The binder covers a surface near the C-terminus of thioredoxin domain-containing protein 17 from Endopterygota. A proline-containing loop and a short strand lie beside a helix bearing leucines, with charged side chains around the edges.

Target sequence: MVHKHHVAGYDAFVAFMKDFNGNGGAINILFTGAKLENGLSWCGDCVDAAPYIEKAIETNAPENSHFIYVDVGDRPTWKDMNNPFRKDTNTHLSVIPTMIRWKQPQRLEGEQCGKADLLELFFSEDD

The starting binder has 63 residues, forming a long N-terminal loop and two helices: QNKSFFDFYNDDDDDFSIPDMLEWILKLARRAKKTGSEDILEVVISQLQRLIELIKEELEKAQ

The two are predicted to dock like this:
């Protein structure tokens, strides 16, 4: 079972991660644009990647891992170059969607988040 | 004592290292060879660029 979490905004993200304990499970994070009233993100690339990401979580994500959906805000908030998600060294976002494994090197950016083979590699663990 | 915003002393050990990054890049490169995937090669390029940046930062700390 993959444990899913939803967080909106930078201050909430910081607060969540400060107290978060994965209990030894991998912690994977998707940064995505806020949903509009129609239920779809303003971010077209985020919308395009979403079905591939959900499929990969179902089929490739490790048992008892965590997947955190982080809403980086509306379009004006994201386009502001002073956005703290862009400046924070732990996230250092330049594009959305971006997927990272927390405190690990795995990272996919932009259109990469919509590629099934890259998502499979992202979630896989070496042995 | 103040640390970086995401530096939680009592959570995990540390951020990933340069060797960890190299292991990730090697995994990507091996899969790209096996599959012939240009998409994976593009990720290899972007991650190599990121690795160069990390190494430069480490050299600056060593001064």
């Amino acid at each position: 079972m993959v444990h899913k979490h939803h967080v909106a905004g930078y201050d909430a993200f910081v607060a969540f991660m400060k107290d978060f304990n994965g209990n030894g499970g991998a912690i994977n994070i998707l940064f995505t644009g806020a949903k509009l009233e129609n239920g779809l993100s303003w971010c077209g690339d985020c919308v395009d990647a979403a079905p591939y990401i959900e499929k990969a979580i179902e089929t490739n994500a490790p048992e008892n891992s965590h997947f955190i959906y982080v809403d980086v805000g509306d379009r004006p908030t994201w386009k502001d170059m002073n956005n703290p998600f862009r400046k924070d060294t732990n996230t250092h976002l330049s594009v959305i969607p971006t997927m990272i494994r927390w405190k690990q090197p795995q990272r996919l950016e932009g259109e990469q988040c919509g590629k099934a083979d890259l998502l499979e590699l992202f979630f896989s663990e070496d042995d | 004592q103040n640390k970086s915003f995401f530096d939680f002393y009592n959570d995990d050990d540390d951020d990933f290292s340069i060797p960890d990054m190299l292991e990730w890049i090697l995994k990507l490169a091996r899969r790209a060879k096996k599959t012939g995937s240009e998409d994976i090669l593009e990720v290899v390029i972007s991650q190599l660029q990121r690795l160069i940046e990390l190494i430069k930062e480490e050299l600056e700390k060593a001064q």

All structures and effects described here come from computation, with nothing measured by experiment. Each candidate is compared with the template, the best design up to that point.

## Candidate 1

Phe16Trp with Asp39Ala is predicted to diminish binding. In the binder's loop, tryptophan keeps phenylalanine's backbone hydrogen bond to target Lys103 and its contacts with Lys103, Gln104 and Pro105. In the second helix, alanine loses aspartate's salt bridge to target Lys115. The binder also moves, and neither replacement can be singled out.

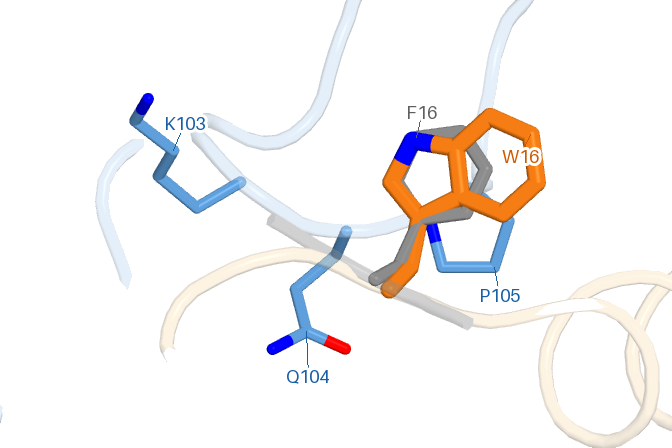
Phe16Trp beside Lys103, Gln104 and Pro105, with the old side chain gray, the new one orange and target residues blue. The close-ups each come from a single predicted structure, whose polar contacts are dashed; the text goes by what most predictions agree on, which may be fewer bonds.

## Candidate 2

Phe6Leu with Phe8Leu leaves predicted binding essentially unchanged. Binder Phe6 rests against target Asn90 and Trp102, whereas leucine only grazes Asn90. Position 8 has no lasting contact either way, so these loop aromatics appear dispensable.

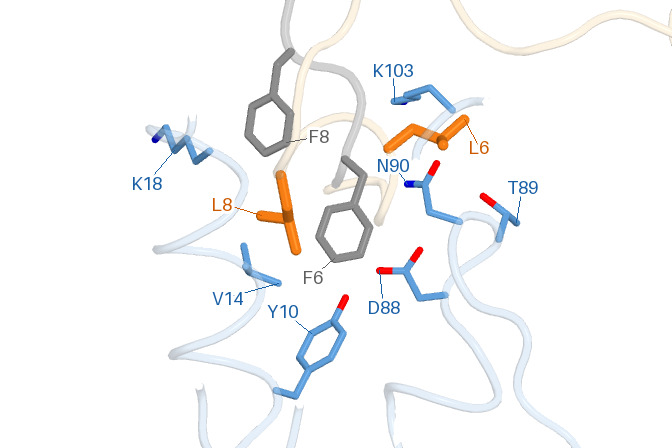
Phe6Leu and Phe8Leu, with target residues including Val14, Asn90 and Lys103.

## Candidate 3

Together, Phe16His and Lys27Ile are predicted to diminish binding. The more polar histidine leaves the target's Lys103–Pro105 segment and merely brushes Thr89 and Asn90. In the first helix, isoleucine loses lysine's contact with target Leu121 and its hydrogen bonds to Ser124. The binder resettles, gaining a salt bridge from its Glu42 to target Lys115 but losing one from its Arg31 to target Glu120.

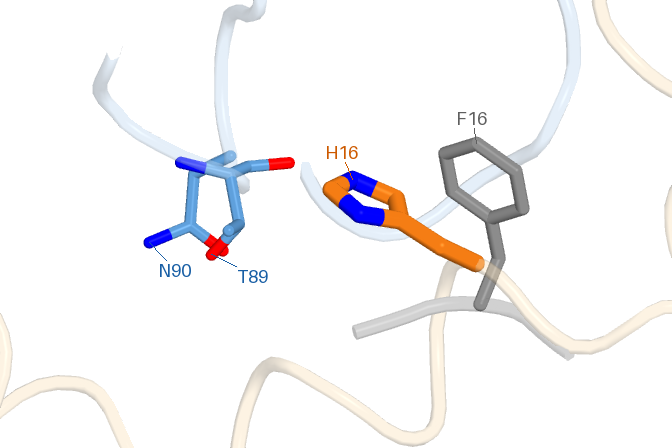
Phe16His near target Thr89 and Asn90, with the old binder superimposed on the new pose.

## Candidate 4

Asp11Gln makes no appreciable difference to predicted binding. This loop aspartate has no persistent partner, and glutamine only skims target Lys103, so the charge here seems to matter little.

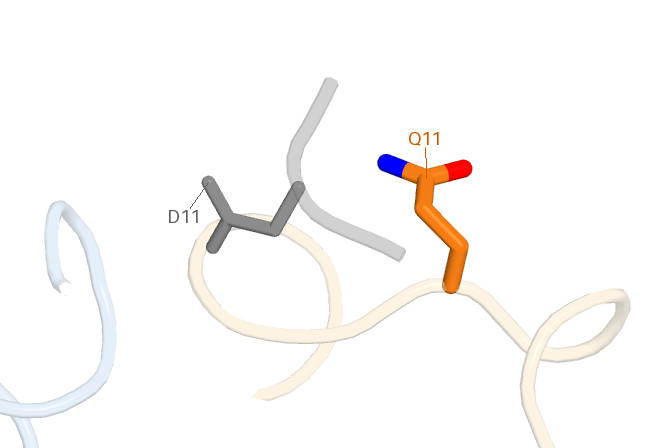
Asp11Gln, with the old binder superimposed on the new pose and no target residue near enough to draw.

## Candidate 5

With Phe8Asp and Asp12Tyr, predicted binding holds level. Position 8 stays off the target, and tyrosine gives up only aspartate's faint contact with target Lys103. A loop residue that hardly reaches the surface probably has little to gain or lose.

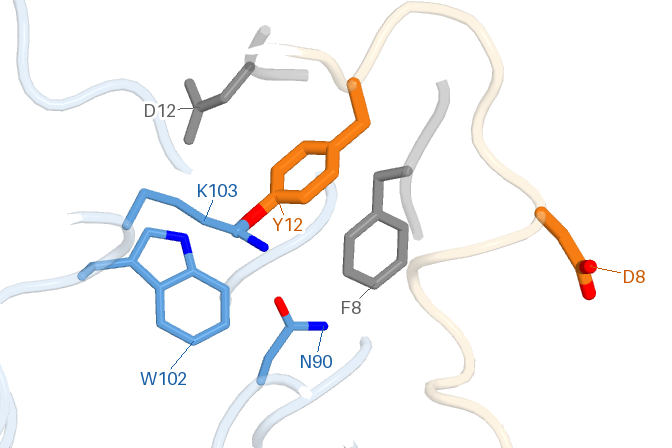
Asp12Tyr and Phe8Asp with target Asn90, Trp102 and Lys103, the old binder superimposed on the new pose.

## Candidate 6

Lys27Glu is predicted to leave binding about the same. The hydrogen bonds to target Ser124 disappear, and the new negative charge sits near target Asp126. However, the binder repositions: its Leu28 reaches target Leu121, its Asp39 meets Leu118, and its Ser46 hydrogen-bonds to Gln112. These gains may offset the losses, which include binder Arg31's salt bridge.

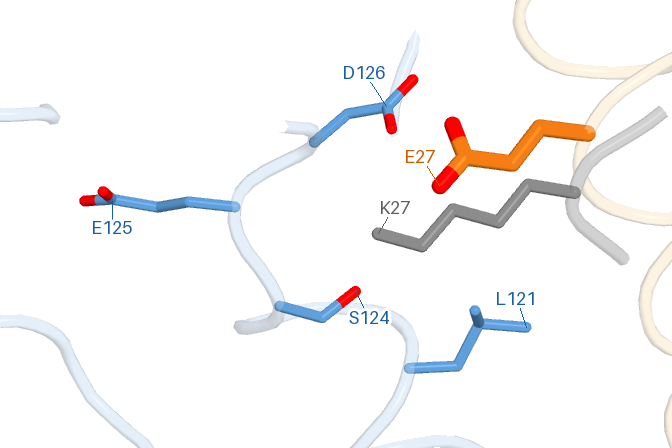
Lys27Glu beside target Leu121, Ser124, Glu125 and Asp126.

## Candidate 7

The pair Phe16Lys and Gln47Glu is predicted to diminish binding. Lysine abandons the target's Lys103–Pro105 segment and brings a positive charge near target Arg107. Position 47, in the second helix, remains marginal to the interface. As the binder moves, its Arg50 loses a hydrogen bond to the Pro105 backbone. Losing the ring at 16 is the likelier cause, though it is not isolated.

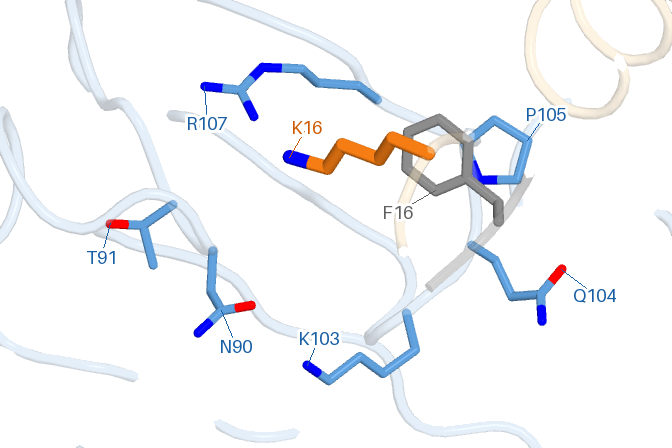
Phe16Lys with target residues including Lys103, Pro105 and Arg107.

## Candidate 8

Met21Arg is predicted to diminish binding. Arginine in the first helix still touches target Pro105, but the binder changes position and its Phe16 loses its fit against Lys103, Gln104 and Pro105. New hydrogen bonds to the target's Arg107 and His92 backbones apparently do not compensate. A long, charged side chain probably suits the nonpolar proline ring poorly.

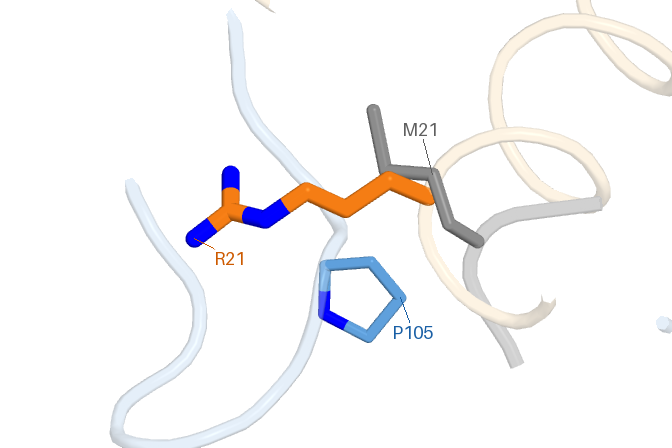
Met21Arg beside target Pro105.

## Candidate 9

Combining Phe6Glu with Asp20Asn is predicted to diminish binding. Glutamate leaves target Asn90 and Trp102, while asparagine in the first helix keeps only a trace of aspartate's contact with Pro105. Target Lys103 also loses its salt bridge to binder Asp15 and its packing with binder Phe16. Since Leu6 was tolerated with little contact, this wider loosening may matter more.

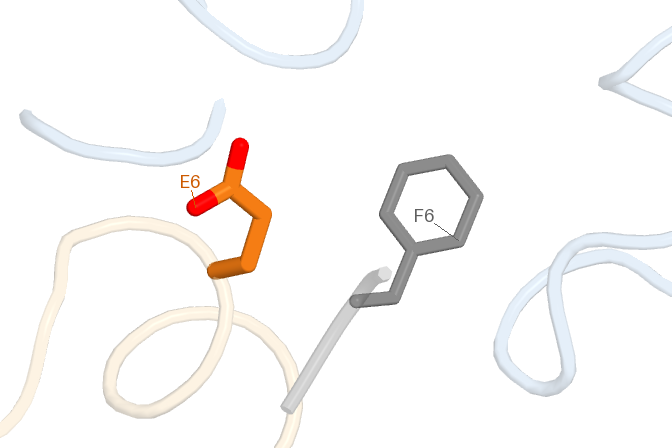
Phe6Glu, with the old binder superimposed on the new pose and no target residue within drawing range.

## Candidate 10

Phe8Arg with Asp15Gly has no clear effect on predicted binding. Position 8 again stays clear of the target. Glycine removes the loop's salt bridge to target Lys103, while binder Ser46 gains a hydrogen bond to target Gln112 in an altered pose. That salt bridge therefore looks expendable.

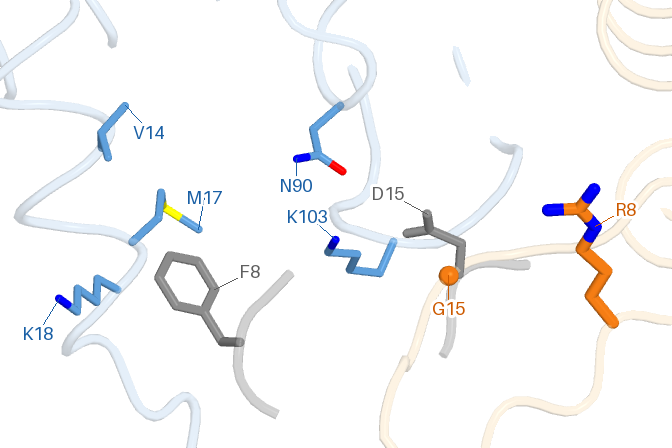
Asp15Gly and Phe8Arg, with target residues including Asn90 and Lys103.

## Candidate 11

Val43Ala is predicted to boost binding. Valine in the second helix contacts target Gln112 and Leu118, and alanine retains only Leu118. Binder Ser46 now hydrogen-bonds to Gln112, and binder Ile40 reaches target Asp117. The smaller side chain plausibly lets the helix sit closer. This candidate becomes the template.

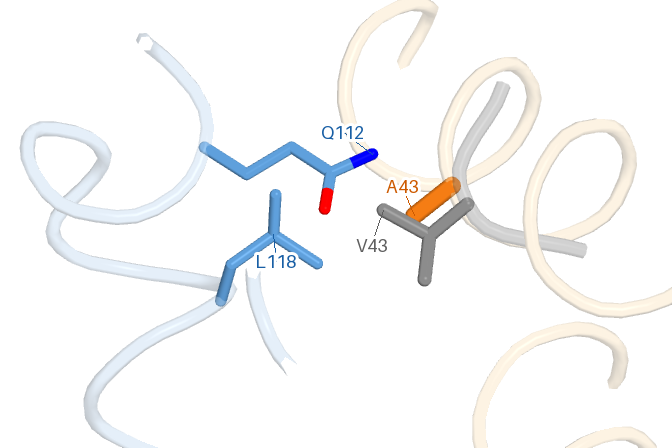
Val43Ala beside target Gln112 and Leu118.

## Candidate 12

Predicted binding stays much the same with Asp20Leu. Both side chains lie against target Pro105. The binder moves so that its Asp15 and Trp24 gain hydrogen bonds, while its Phe16 loses Gln104 and Pro105 and its Ile40 loses Leu121. The added hydrophobicity seems only to trade contacts.

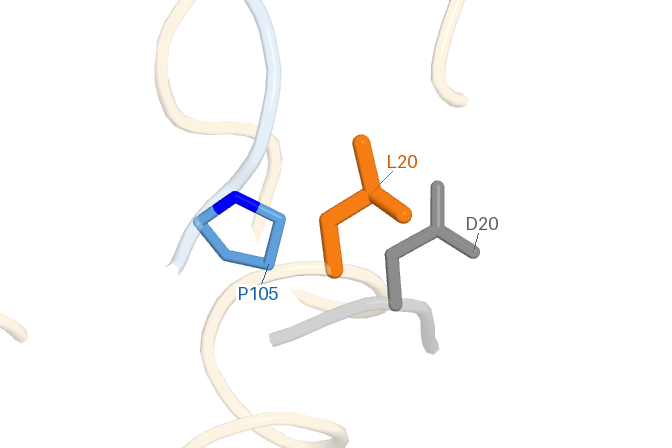
Asp20Leu beside target Pro105.

## Candidate 13

Lys27Ile, this time alone, is predicted to diminish binding. Isoleucine touches target Leu121 but cannot hydrogen-bond to Ser124. The binder is displaced, separating its Phe16 from target Pro105, Asp39 from Lys115, and Ile40 from Leu121. Glu27 also lost the Ser124 bonds without penalty on the earlier template, so these wider losses may explain the difference.

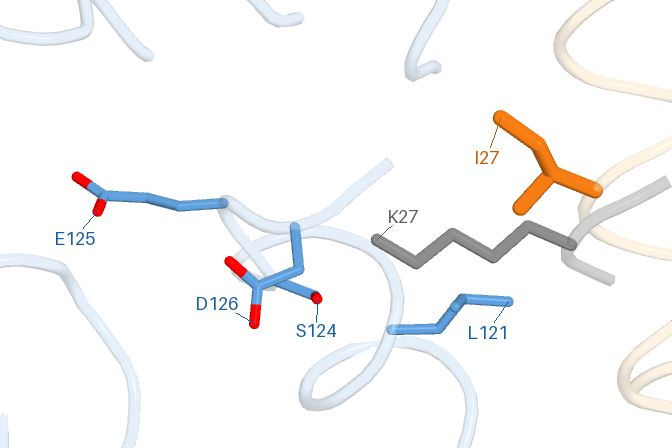
Lys27Ile beside target Leu121, Ser124, Glu125 and Asp126.

## Candidate 14

Asp39Asn neither raises nor lowers predicted binding noticeably. Asparagine stays against target Lys115, giving up the salt bridge but also the repulsion from target Asp117. The two effects may cancel.

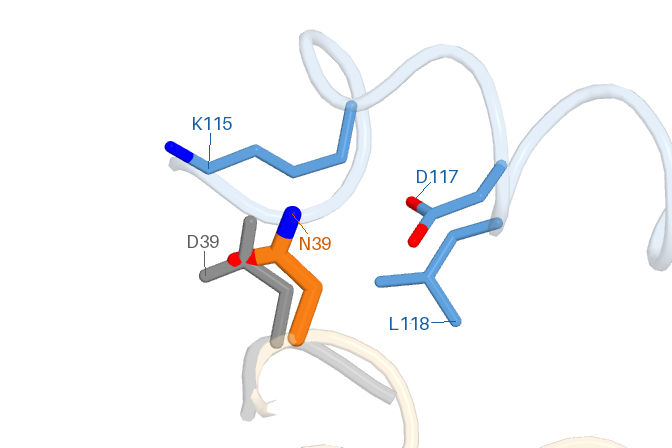
Asp39Asn beside target Lys115, Asp117 and Leu118.

## Candidate 15

Met21Leu with Leu59Lys is predicted to boost binding. Leucine contacts target Pro105 as methionine does, and position 59, late in the second helix, stays away from the target. The contacts do not explain the gain. Leucine may fit the proline more snugly, or lysine may suit an exposed position, but neither is tested alone. Both enter the template.

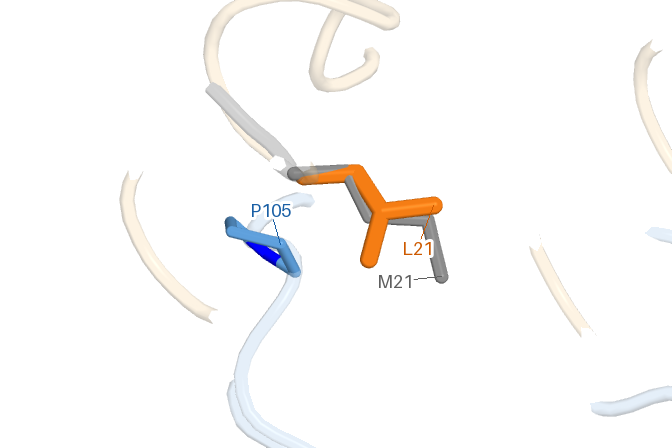
Met21Leu beside target Pro105.

## Candidate 16

Lys27Tyr with Ala43Met is predicted to diminish binding. Tyrosine keeps a hydrogen bond to target Ser124 but loses those that lysine makes in this template to the backbones of Leu121, Ser124 and Asp126. Methionine reaches target Leu108 and Gln112 as well as Leu118. Meanwhile, binder Trp24 loses target Phe122, Arg31 its salt bridge, and Ile40 its contact with Asp117. Extra bulk at either position may hold the helices off the surface.

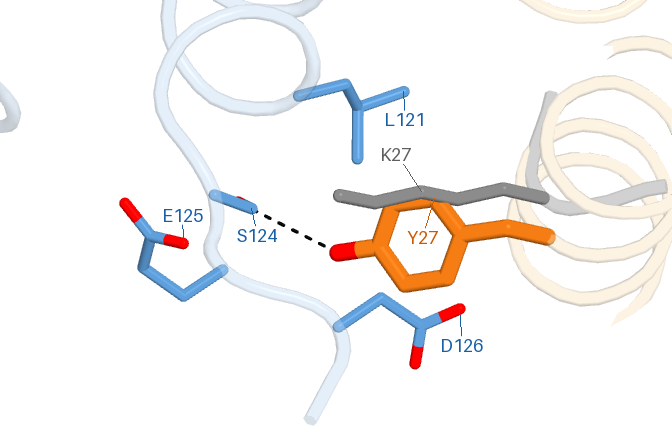
Lys27Tyr beside target Leu121, Ser124, Glu125 and Asp126.

## Candidate 17

Together, Asp20Leu and Asp39Ser are predicted to diminish binding. Leucine remains against target Pro105. Serine keeps contact with target Lys115 and replaces the repulsion from Asp117 with a hydrogen bond. These benign-looking contacts do not account for the result. Asp20Leu was neutral on the previous template, so serine or the combination may be responsible.

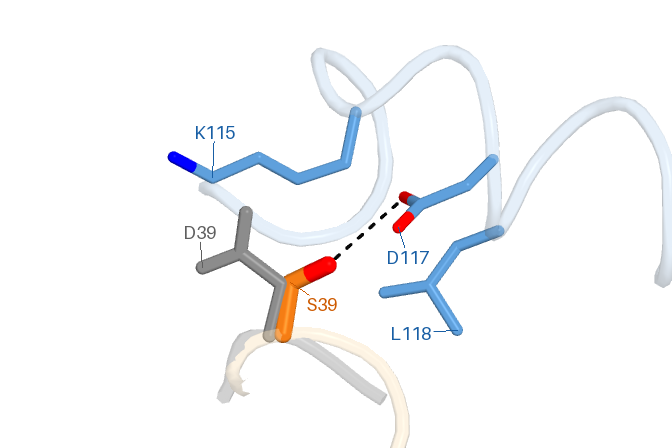
Asp39Ser beside target Lys115, Asp117 and Leu118.

## The final design

Candidate 15 is the best overall, carrying Met21Leu, Val43Ala and Leu59Lys. It is predicted to bind far better than the starting design, and its interface is modelled with confidence.

Final sequence: QNKSFFDFYNDDDDDFSIPDLLEWILKLARRAKKTGSEDILEAVISQLQRLIELIKEEKEKAQ

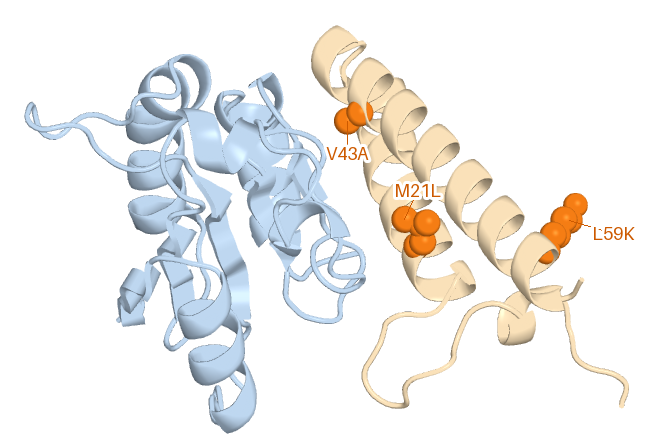
The whole final complex, with the target pale blue, the binder pale orange and the side chains that differ from the start as orange spheres.

## What the target wants

Around target Pro105, the predictions favor nonpolar side chains: Phe16, which also pairs its backbone with Lys103, Leu21, and Trp24, which extends to Leu121 and Phe122. Arginine at 21 is unfavorable, and every candidate replacing Phe16 fares worse, though always alongside another replacement. Binder Arg50 adds a hydrogen bond to the Pro105 backbone.

Against the target's helix, the predictions favor hydrophobic Ile40 over Leu118 and Leu121, a small alanine at 43, and Ser46 hydrogen-bonding to Gln112. Polar residues line the edge, with binder Arg31 meeting Glu120, Ser37 meeting Asp117, and aspartate or asparagine at 39 beside Lys115. Lysine suits position 27, where it bonds to the target's tail, although glutamate is tolerated in the starting design.

Binder positions 8, 11 and 12 appear permissive. The predictions argue against isoleucine at 27, against enlarging 27 and 43 together, and against pairing leucine at 20 with serine at 39.